Interviewer: How does a nanobody grip exposed strands where oily side chains lie among charged ones, and backbone groups must trade water for a partner? That is the problem on our target, UniProt P30636.

Target: MSKKLKPFEILEDSCASVCIWLNGEPTAISNRAENLWNKAKYRVATDGAVNEILKRKSFVEWPHIICGDFDSINKQIDTKNAKVVHLPDQDYTDLSKSVQWCLEQKTLTSWEFENIVVLGGLNGRFDHTMSTLSSLIRFVDSQTPVIVLDSRNLVLAVPTGDSNLDVNLEMTTKMCGIIPIVQKETIVSSIGLKYEMENLALEFGKLISTSNEVTTSQVFLKSSSSLIFSIELENWVYKLDSL

Starting nanobody: EVQLVESGGGLVQPGRSLTLSCAASGFTFSSYYYGWYRQAPGKQRELVAAIYESGKLYADSVKGRFTISRDNAKNSIYLQMNSLRPEDTALYYCARYTEGEWTSSGFDYWGQGTQVTVSS

Predicted starting complex, target first:
């Protein structure tokens, strides 16, 4: 049975999402990201993100939840009306703990949402970016999709087996990558890409698919291991500035 | 010395077929990825198809019409081109690929090219 992936739903006004704001660099947060944050049904900030949210207080809504370990943060953080959630486990990343906590709210508090959107996970320290990709793979089989987004990129994990990926062609430059980040040979077949694969062996350190291009709004992927799929978002404000 | 020599190009009518061949010499043939590229007048060179072991890759513009294959015993790579169209008119190059990305400088040797012209 083919798994249906609809990552562009997070950009639709009718989509109920949890938005997680990680500690990110200012350049990672665009107007699109601010709009996603403000319209999110549940807004979750890690303790490291609170200062950036304060700097943007005229443009972004206050979080519903502020979470983190808090043992290393002084008491000067004004949480206002946000619920404070202590996630002290030192064996997991802030992203993994935040995602897991959100997923648990579907059963524990009857939260209803269709997606988890993550802001701030693709810039700053490069090892944090690698940790973000690791977390995406960790949650690849979750019933609730996890999607990471910055000003130019939409990134998600694609599970083993057959997947159909819905692409909103008007919101993307169509440039995409299919990255075999799992540490083994990954056999891929595809339909709906400029360079289509037929049982092609991909492997990190040997062959990866970058500078590929979606050609249809329905992309089929068959994979022997989990993959990272990235696609570049259209930014016509950026195009106007380059004139 | 490393050599890749393309052959099999020519003038054909739309809807007909051609087979391109690439003979490799001067290195251990089985160790590499191979690709066919084409360049039409005034256009950038573009990847058409690639092969590694039994795995294949095709540009969407040729999938279903073109088939890449290899024969390790003859140190040769082939491109079977069926249902040719005028837009397939180009100089076709065989290339050897070592590592990296197929859209980058990962190919380290190229042939001289063979011309394919599709016109009525």
């Amino acid at each position: 049975m083919s798994k249906k992936l609809k990552p562009f739903e997070i950009l639709e006004d009718s989509c109920a999402s949890v938005c997680i704001w990680l500690n990110g660099e200012p350049t990672a947060i665009s107007n699109r990201a601010e709009n996603l944050w403000n319209k999110a049904k549940y807004r979750v900030a890690t303790d490291g993100a609170v200062n950036e949210i304060l700097k943007r207080k005229s443009f972004v809504e206050w979080p519903h939840i502020i979470c983190g370990d808090f043992d290393s943060i002084n008491k000067q953080i004004d949480t206002k009306n946000a619920k404070v959630v202590h996630l002290p486990d030192q064996d997991y990343t802030d992203l993994s703990k935040s995602v897991q906590w959100c997923l648990e709210q579907k059963t524990l508090t009857s939260w209803e949402f269709e997606n988890i959107v993550v802001l701030g996970g693709l810039n700053g320290r490069f090892d944090h970016t690698m940790s973000t990709l690791s977390s995406l793979i960790r949650f690849v089989d979750s019933q609730t999709p996890v999607i990471v987004l910055d000003s130019r990129n939409l990134v998600l994990a694609v599970p083993t087996g057959d997947s159909n990926l819905d692409v909103n062609l008007e919101m993307t430059t169509k440039m995409c990558g299919i990255i075999p980040i799992v540490q083994k040979e990954t056999i891929v077949s595809s339909i709906g890409l400029k360079y289509e694969m037929e049982n092609l062996a991909l492997e990190f350190g040997k062959l990866i698919s970058t500078s590929n291009e979606v050609t249809t709004s329905q992309v089929f992927l068959k994979s022997s291991s989990s993959l990272i799929f990235s696609i570049e978002l259209e930014n016509w404000v950026y195009k106007l500035d380059s004139l | 010395e490393v050599q890749l020599v393309e052959s099999g190009g020519g003038l054909v009518q739309p809807g007909r077929s051609l087979t391109l061949s690439c003979a490799a010499s001067g290195f251990t043939f089985s160790s590499y990825y191979y690709g066919w590229y084409r360049q039409a007048p005034g256009k950038q060179r573009e990847l058409v198809a690639a092969i590694y072991e039994s795995g294949k890759l095709y540009a969407d513009s040729v999938k279903g019409r073109f088939t890449i294959s290899r024969d390790n015993a003859k140190n040769s790579i082939y491109l079977q081109m069926n249902s040719l169209r005028p837009e397939d008119t180009a100089l076709y190059y065989c290339a050897r690929y070592t590592e990296g990305e197929w859209t980058s400088s990962g190919f380290d040797y190229w042939g001289q090219g063979t011309q394919v012209t599709v016109s009525s």

Designer: Initially, CDR2 and the adjoining framework pair with the backbone of target K194, E196 and E198, while side chains cover Y195, L200 and L207. Numbering is sequential along each chain, so residues above 120 are always the target's. All structures and outcomes here are computed, not measured.

Interviewer: In CDR3, E101 grazes I208, and W102 grazes L207 and I208. How does E101->N + W102->Y affect the bound state?

Designer: It is probably destabilised in the prediction, so the start stays. N101 hydrogen-bonds to T210, and Y102 to S209 and N212, but framework K63 loses its salt bridge to E196. The new bonds may not repay the cost of shedding water.

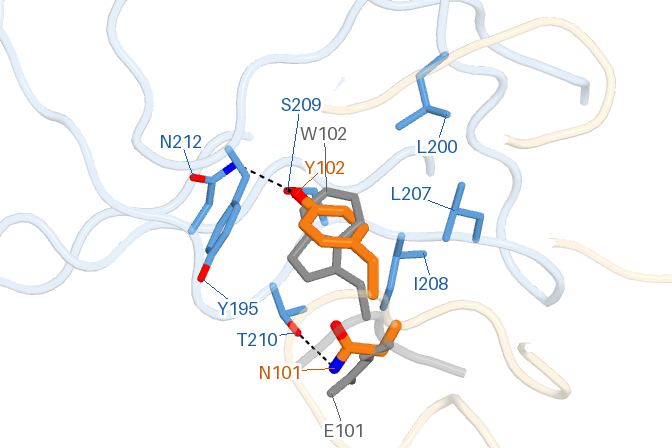
W102->Y + E101->N near target Y195, S209, T210 and N212, with old side chains gray, new ones orange and target residues blue. Only one of the repeated predictions is pictured each time, with dashes for its possible hydrogen bonds; the description keeps to bonds found in a majority of the models.

Interviewer: S54 in CDR2 and E99 in CDR3 lack steady contacts, and E101 brushes I208. What is the impact of S54->R + E99->T + E101->S on binding?

Designer: Positive, by prediction, making this the running best. R54 forms a salt bridge with E185 and a backbone bond with A201, T99 grazes K206, and S101 hydrogen-bonds to T210. This mutant alone cannot apportion credit.

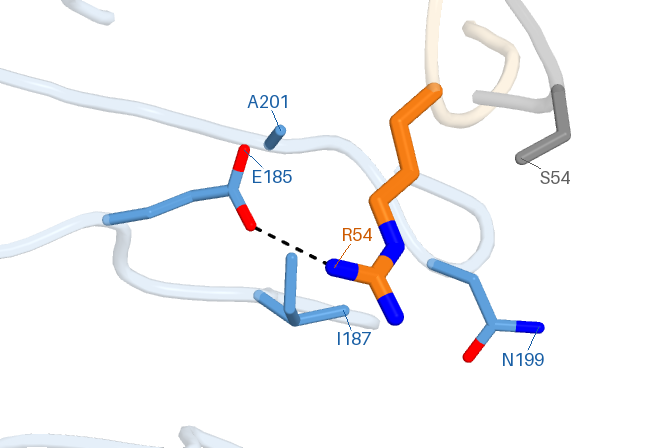
S54->R near target E185, I187 and A201, with the old binder overlaid on the new pose.

Interviewer: CDR2's Y52 rests on L200 and L207, R54 holds E185 and A201, and T99 skims K206. Is Y52->T + R54->S + T99->E a stronger or weaker binder?

Designer: A far weaker one, as modelled. S54 loses those contacts, E99 stays peripheral, and T52 reaches only L200. Threonine may be too short to span both leucines.

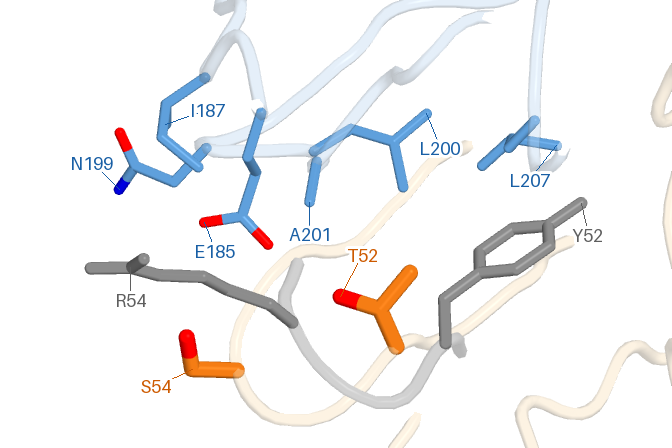
Y52->T + R54->S near target E185, L200, A201 and L207.

Interviewer: Further along CDR2, L57 covers Y195 and L200, and Y58 pairs with E196's backbone. What does L57->K + Y58->N do to the bound state?

Designer: It is predicted to be greatly destabilised, with no reliable pose. Burying lysine's charge in an oily patch could be responsible, though neither mutation is isolated.

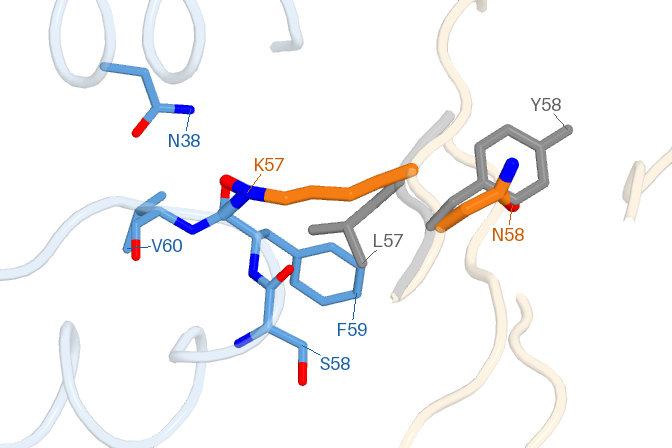
L57->K + Y58->N near target N38, S58, F59 and V60, old binder overlaid.

Interviewer: How about just R54->S + T99->E, changing the residues that hold E185 and A201 and skim K206?

Designer: The computed impact is negligible, so the running best stays. S54 again loses arginine's contacts, which therefore look dispensable. This points to Y52->T for the earlier large loss, and E101->S for the earlier gain.

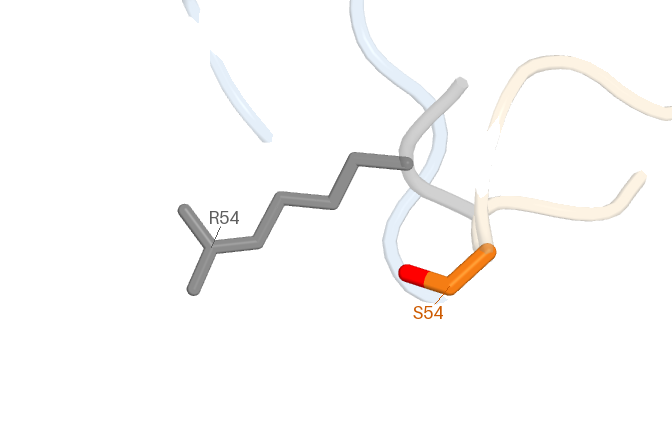
R54->S, old binder overlaid.

Interviewer: CDR1's Y34 has no steady contact, while R54 and T99 sit as before. Is Y34->M + R54->Q + T99->S stronger or weaker?

Designer: Stronger in the prediction, and it carries forward. M34 stays off the target, Q54 grazes E198, and S99 grazes G205 and K206. Binder L57 gains M197 and K63 regains its E196 salt bridge, so the benefit may be indirect.

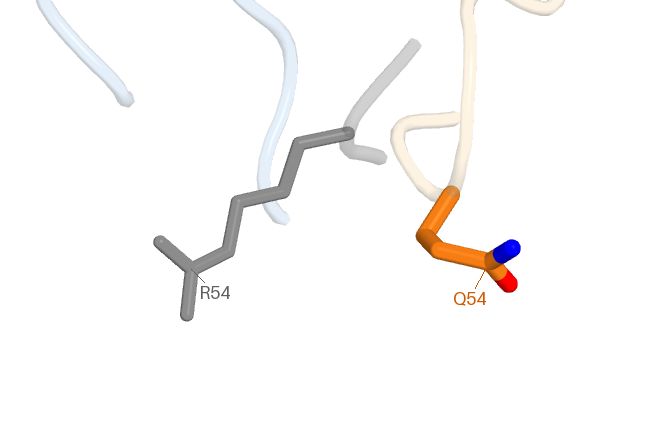
R54->Q, old binder overlaid.

Interviewer: Q54 brushes E198, K63 pairs with E196, and CDR3's T103 lies against Y195 and S211 while bonding to T210's backbone. How does Q54->K + K63->R + T103->V affect the bound state?

Designer: The modelled complex is destabilised. K54 and R63 keep similar contacts, but V103 lacks the hydroxyl for that bond. The L57 contact with M197 and G100's backbone bond to K206 also disappear, leaving the cause uncertain.

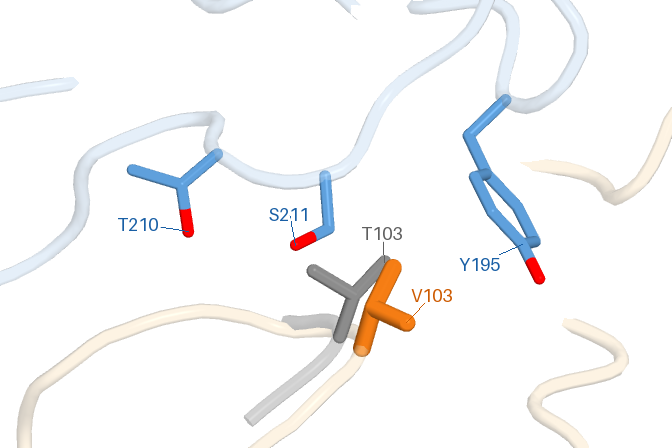
T103->V near target Y195, T210 and S211.

Interviewer: CDR2's A59 touches Y195. From the same Q54 and T103, what is the impact of Q54->K + A59->V + T103->V?

Designer: Positive, as computed, giving a new running best. V59 reaches both K194 and Y195, while V103 has no steady contact. Compared with the previous mutant, the advantage could come from valine's extra bulk at 59, keeping K63, or both.

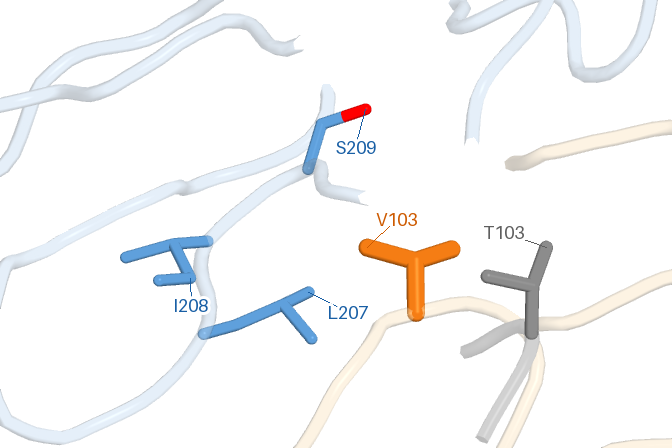
T103->V near target L207, I208 and S209, old binder overlaid.

Interviewer: In CDR2, G55 skims E198 through L200, while K56 and Y58 pair with the backbone of E198 and E196. Is G55->W + K56->Y + Y58->M stronger or weaker?

Designer: Far weaker, by prediction, and no dependable pose emerges. Replacing flexible glycine with a bulky ring might disrupt the backbone pairing, but any of these mutations could contribute.

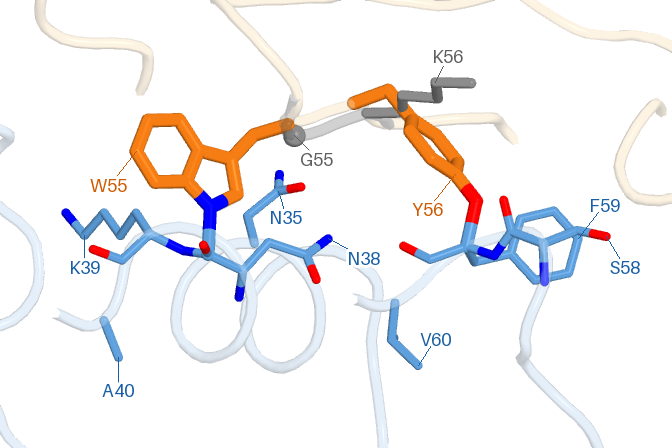
K56->Y + G55->W near target N35, N38 and F59, old binder overlaid.

Interviewer: V59 sits against K194 and Y195, S101 grazes L207 and I208, and W102 grazes I208. What does V59->M + S101->D + W102->Y do to the bound state?

Designer: It is strongly destabilised in the model. M59 makes only glancing contact, although D101 bonds to T210 and Y102 to S209 and N212. Looser packing may hurt, as may returning an acid to 101.

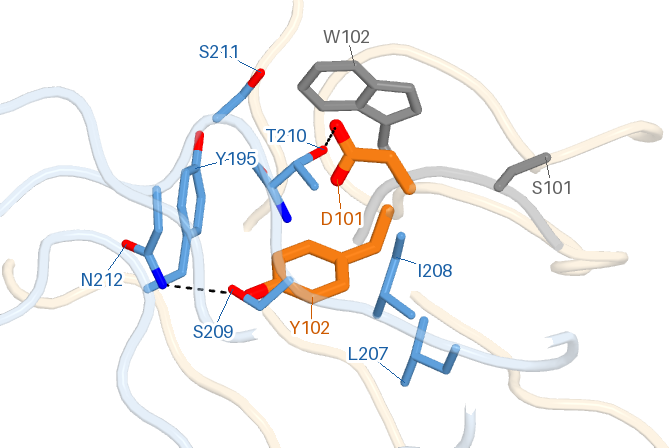
W102->Y + S101->D near target Y195, S209, T210 and N212.

Interviewer: CDR1's S31 and M34 and CDR3's T98 lack steady contacts, while K63 bridges to E196 and E198. What is the impact of S31->D + M34->Y + K63->R + T98->P?

Designer: Slightly positive, as predicted, and all are kept. R63 touches E196 without either salt bridge, Y52 shifts from A201 onto L200 and L207, and K54 meets E185. Proline might stiffen CDR3, but its contribution is not isolated.

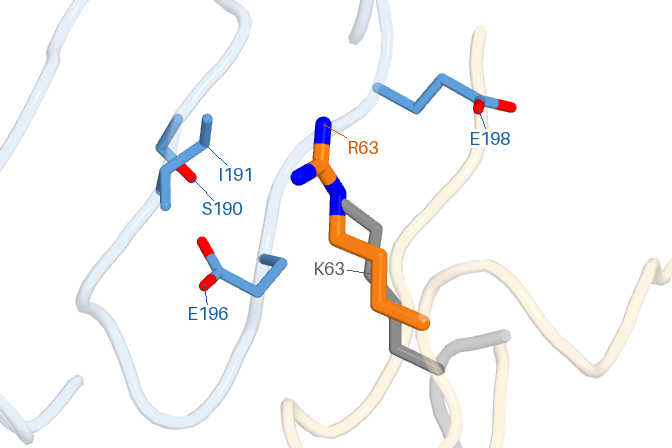
K63->R near target E196 and E198.

Interviewer: In CDR3, P98 is off the target and S104 brushes T210 and S211. Is P98->V + S104->A stronger or weaker?

Designer: Neither; predicted binding is equivalent, so the running best stands. A104 meets Y195, and S101 and V103 pair with I208's backbone, but W102 leaves Y195 and M197. These changes may cancel.

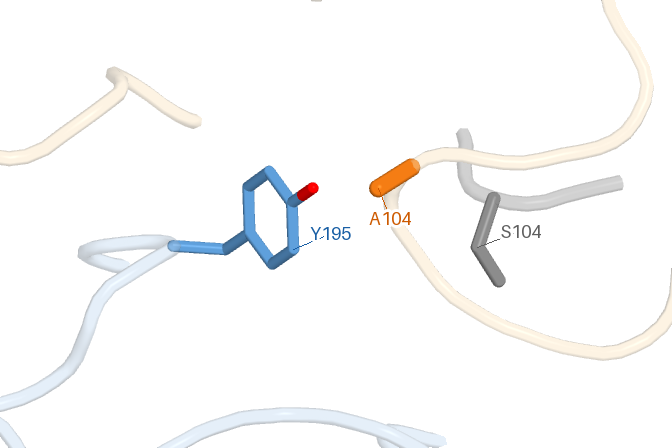
S104->A near target Y195, old binder overlaid.

Interviewer: S101 grazes L207, and S105, also in CDR3, has no steady partner. How does S101->T + S105->E affect the bound state?

Designer: The prediction is severe destabilisation. With no trustworthy pose, contacts cannot explain it.

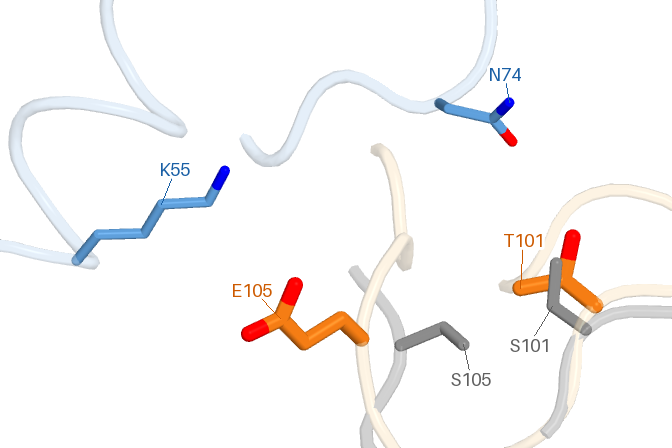
S101->T + S105->E near target K55 and N74, old binder overlaid.

Interviewer: And the impact of S101->T alone, beside L207?

Designer: Negligible, as computed, and it is not kept. T101 still just grazes L207. That implicates S105->E in the previous loss, perhaps because its charge or size disturbs the loop.

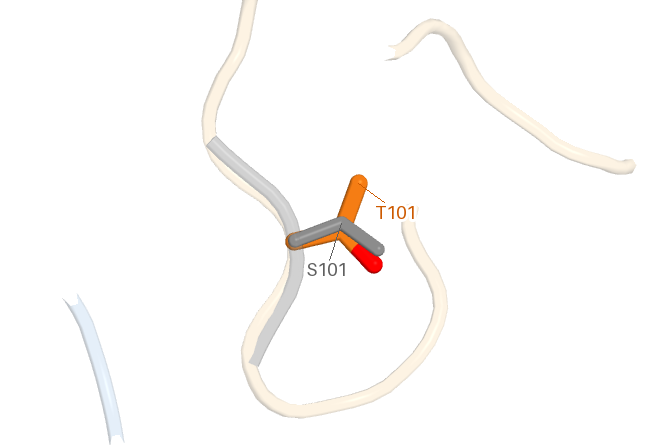
Close-up of S101->T.

Interviewer: With S101 skimming L207 and S104 skimming T210 and S211, is S101->T + S104->A stronger or weaker?

Designer: Neither, by prediction, so nothing carries forward. Both contact the target lightly, with A104 also brushing Y195. These marginal positions seem to tolerate small substitutions.

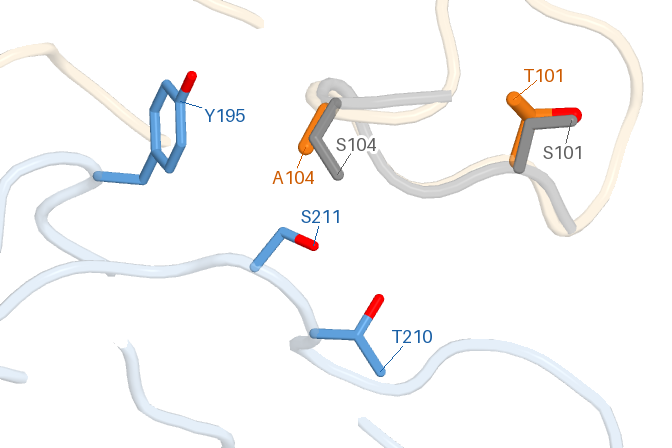
S104->A + S101->T near target Y195, T210 and S211.

Interviewer: W102 now lies across Y195, M197, L200 and L207 through S209, bonding to T210's backbone. G100 grazes K206 and L207, and S104 grazes T210 and S211. What does G100->E + W102->R + S104->H do to the bound state?

Designer: Its predicted stability is essentially unaltered. E100 stays peripheral and R102 only hydrogen-bonds to S211, but H104 settles against Y195 and bonds to S211's backbone. That, with a new backbone bond between S101 and I208, may offset losing tryptophan.

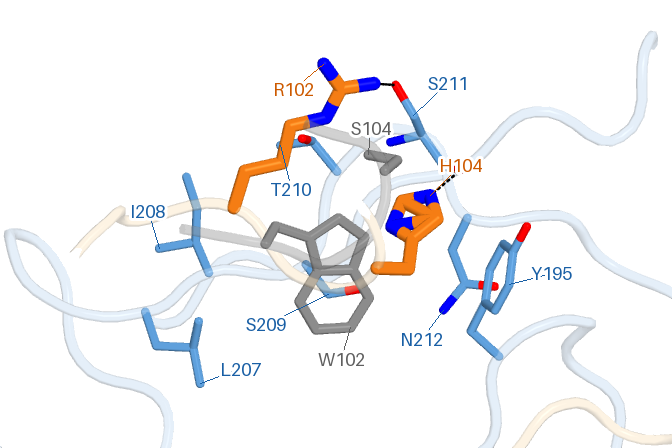
W102->R + S104->H near target Y195, L207 and S211.

Interviewer: Which design is best overall?

Designer: The one completed by S31->D + M34->Y + K63->R + T98->P. It has a confidently modelled interface and is predicted to bind far better than the start.

Final nanobody: EVQLVESGGGLVQPGRSLTLSCAASGFTFSDYYYGWYRQAPGKQRELVAAIYEKGKLYVDSVRGRFTISRDNAKNSIYLQMNSLRPEDTALYYCARYPSGSWVSSGFDYWGQGTQVTVSS

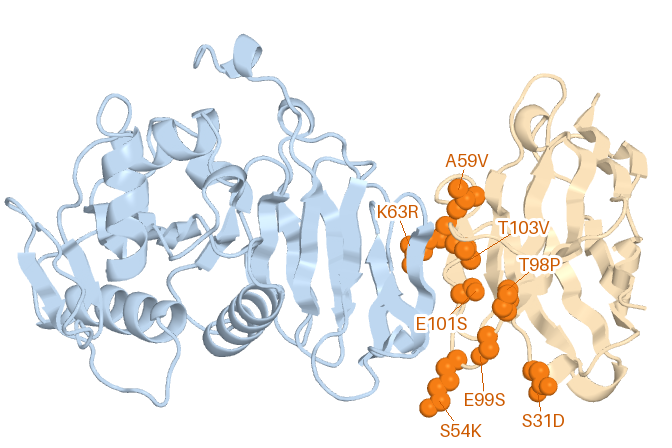
The final complex, with the target pale blue, the binder pale orange and side chains differing from the start as orange spheres.

Interviewer: What does this target want from a binder?

Designer: The predictions favor backbone pairing from binder K56, Y58 and D60 to target E198, E196 and K194, plus nonpolar cover for Y195, L200 and L207. Binder L47, Y52, L57, W102 and V103 supply that cover. The case for a large ring is clearest at 52, while W102 can be replaced when its neighbours change too. Position 101 suits small, neutral serine or threonine, and a salt bridge from 54 looks optional.

They disfavor shrinking Y52, acids at 101 or 105, and the combined substitutions across 55 to 58. Both mutants carrying Y102 also fare poorly, one less certainly, so extra hydrogen bonds alone are no reason to expect tighter binding.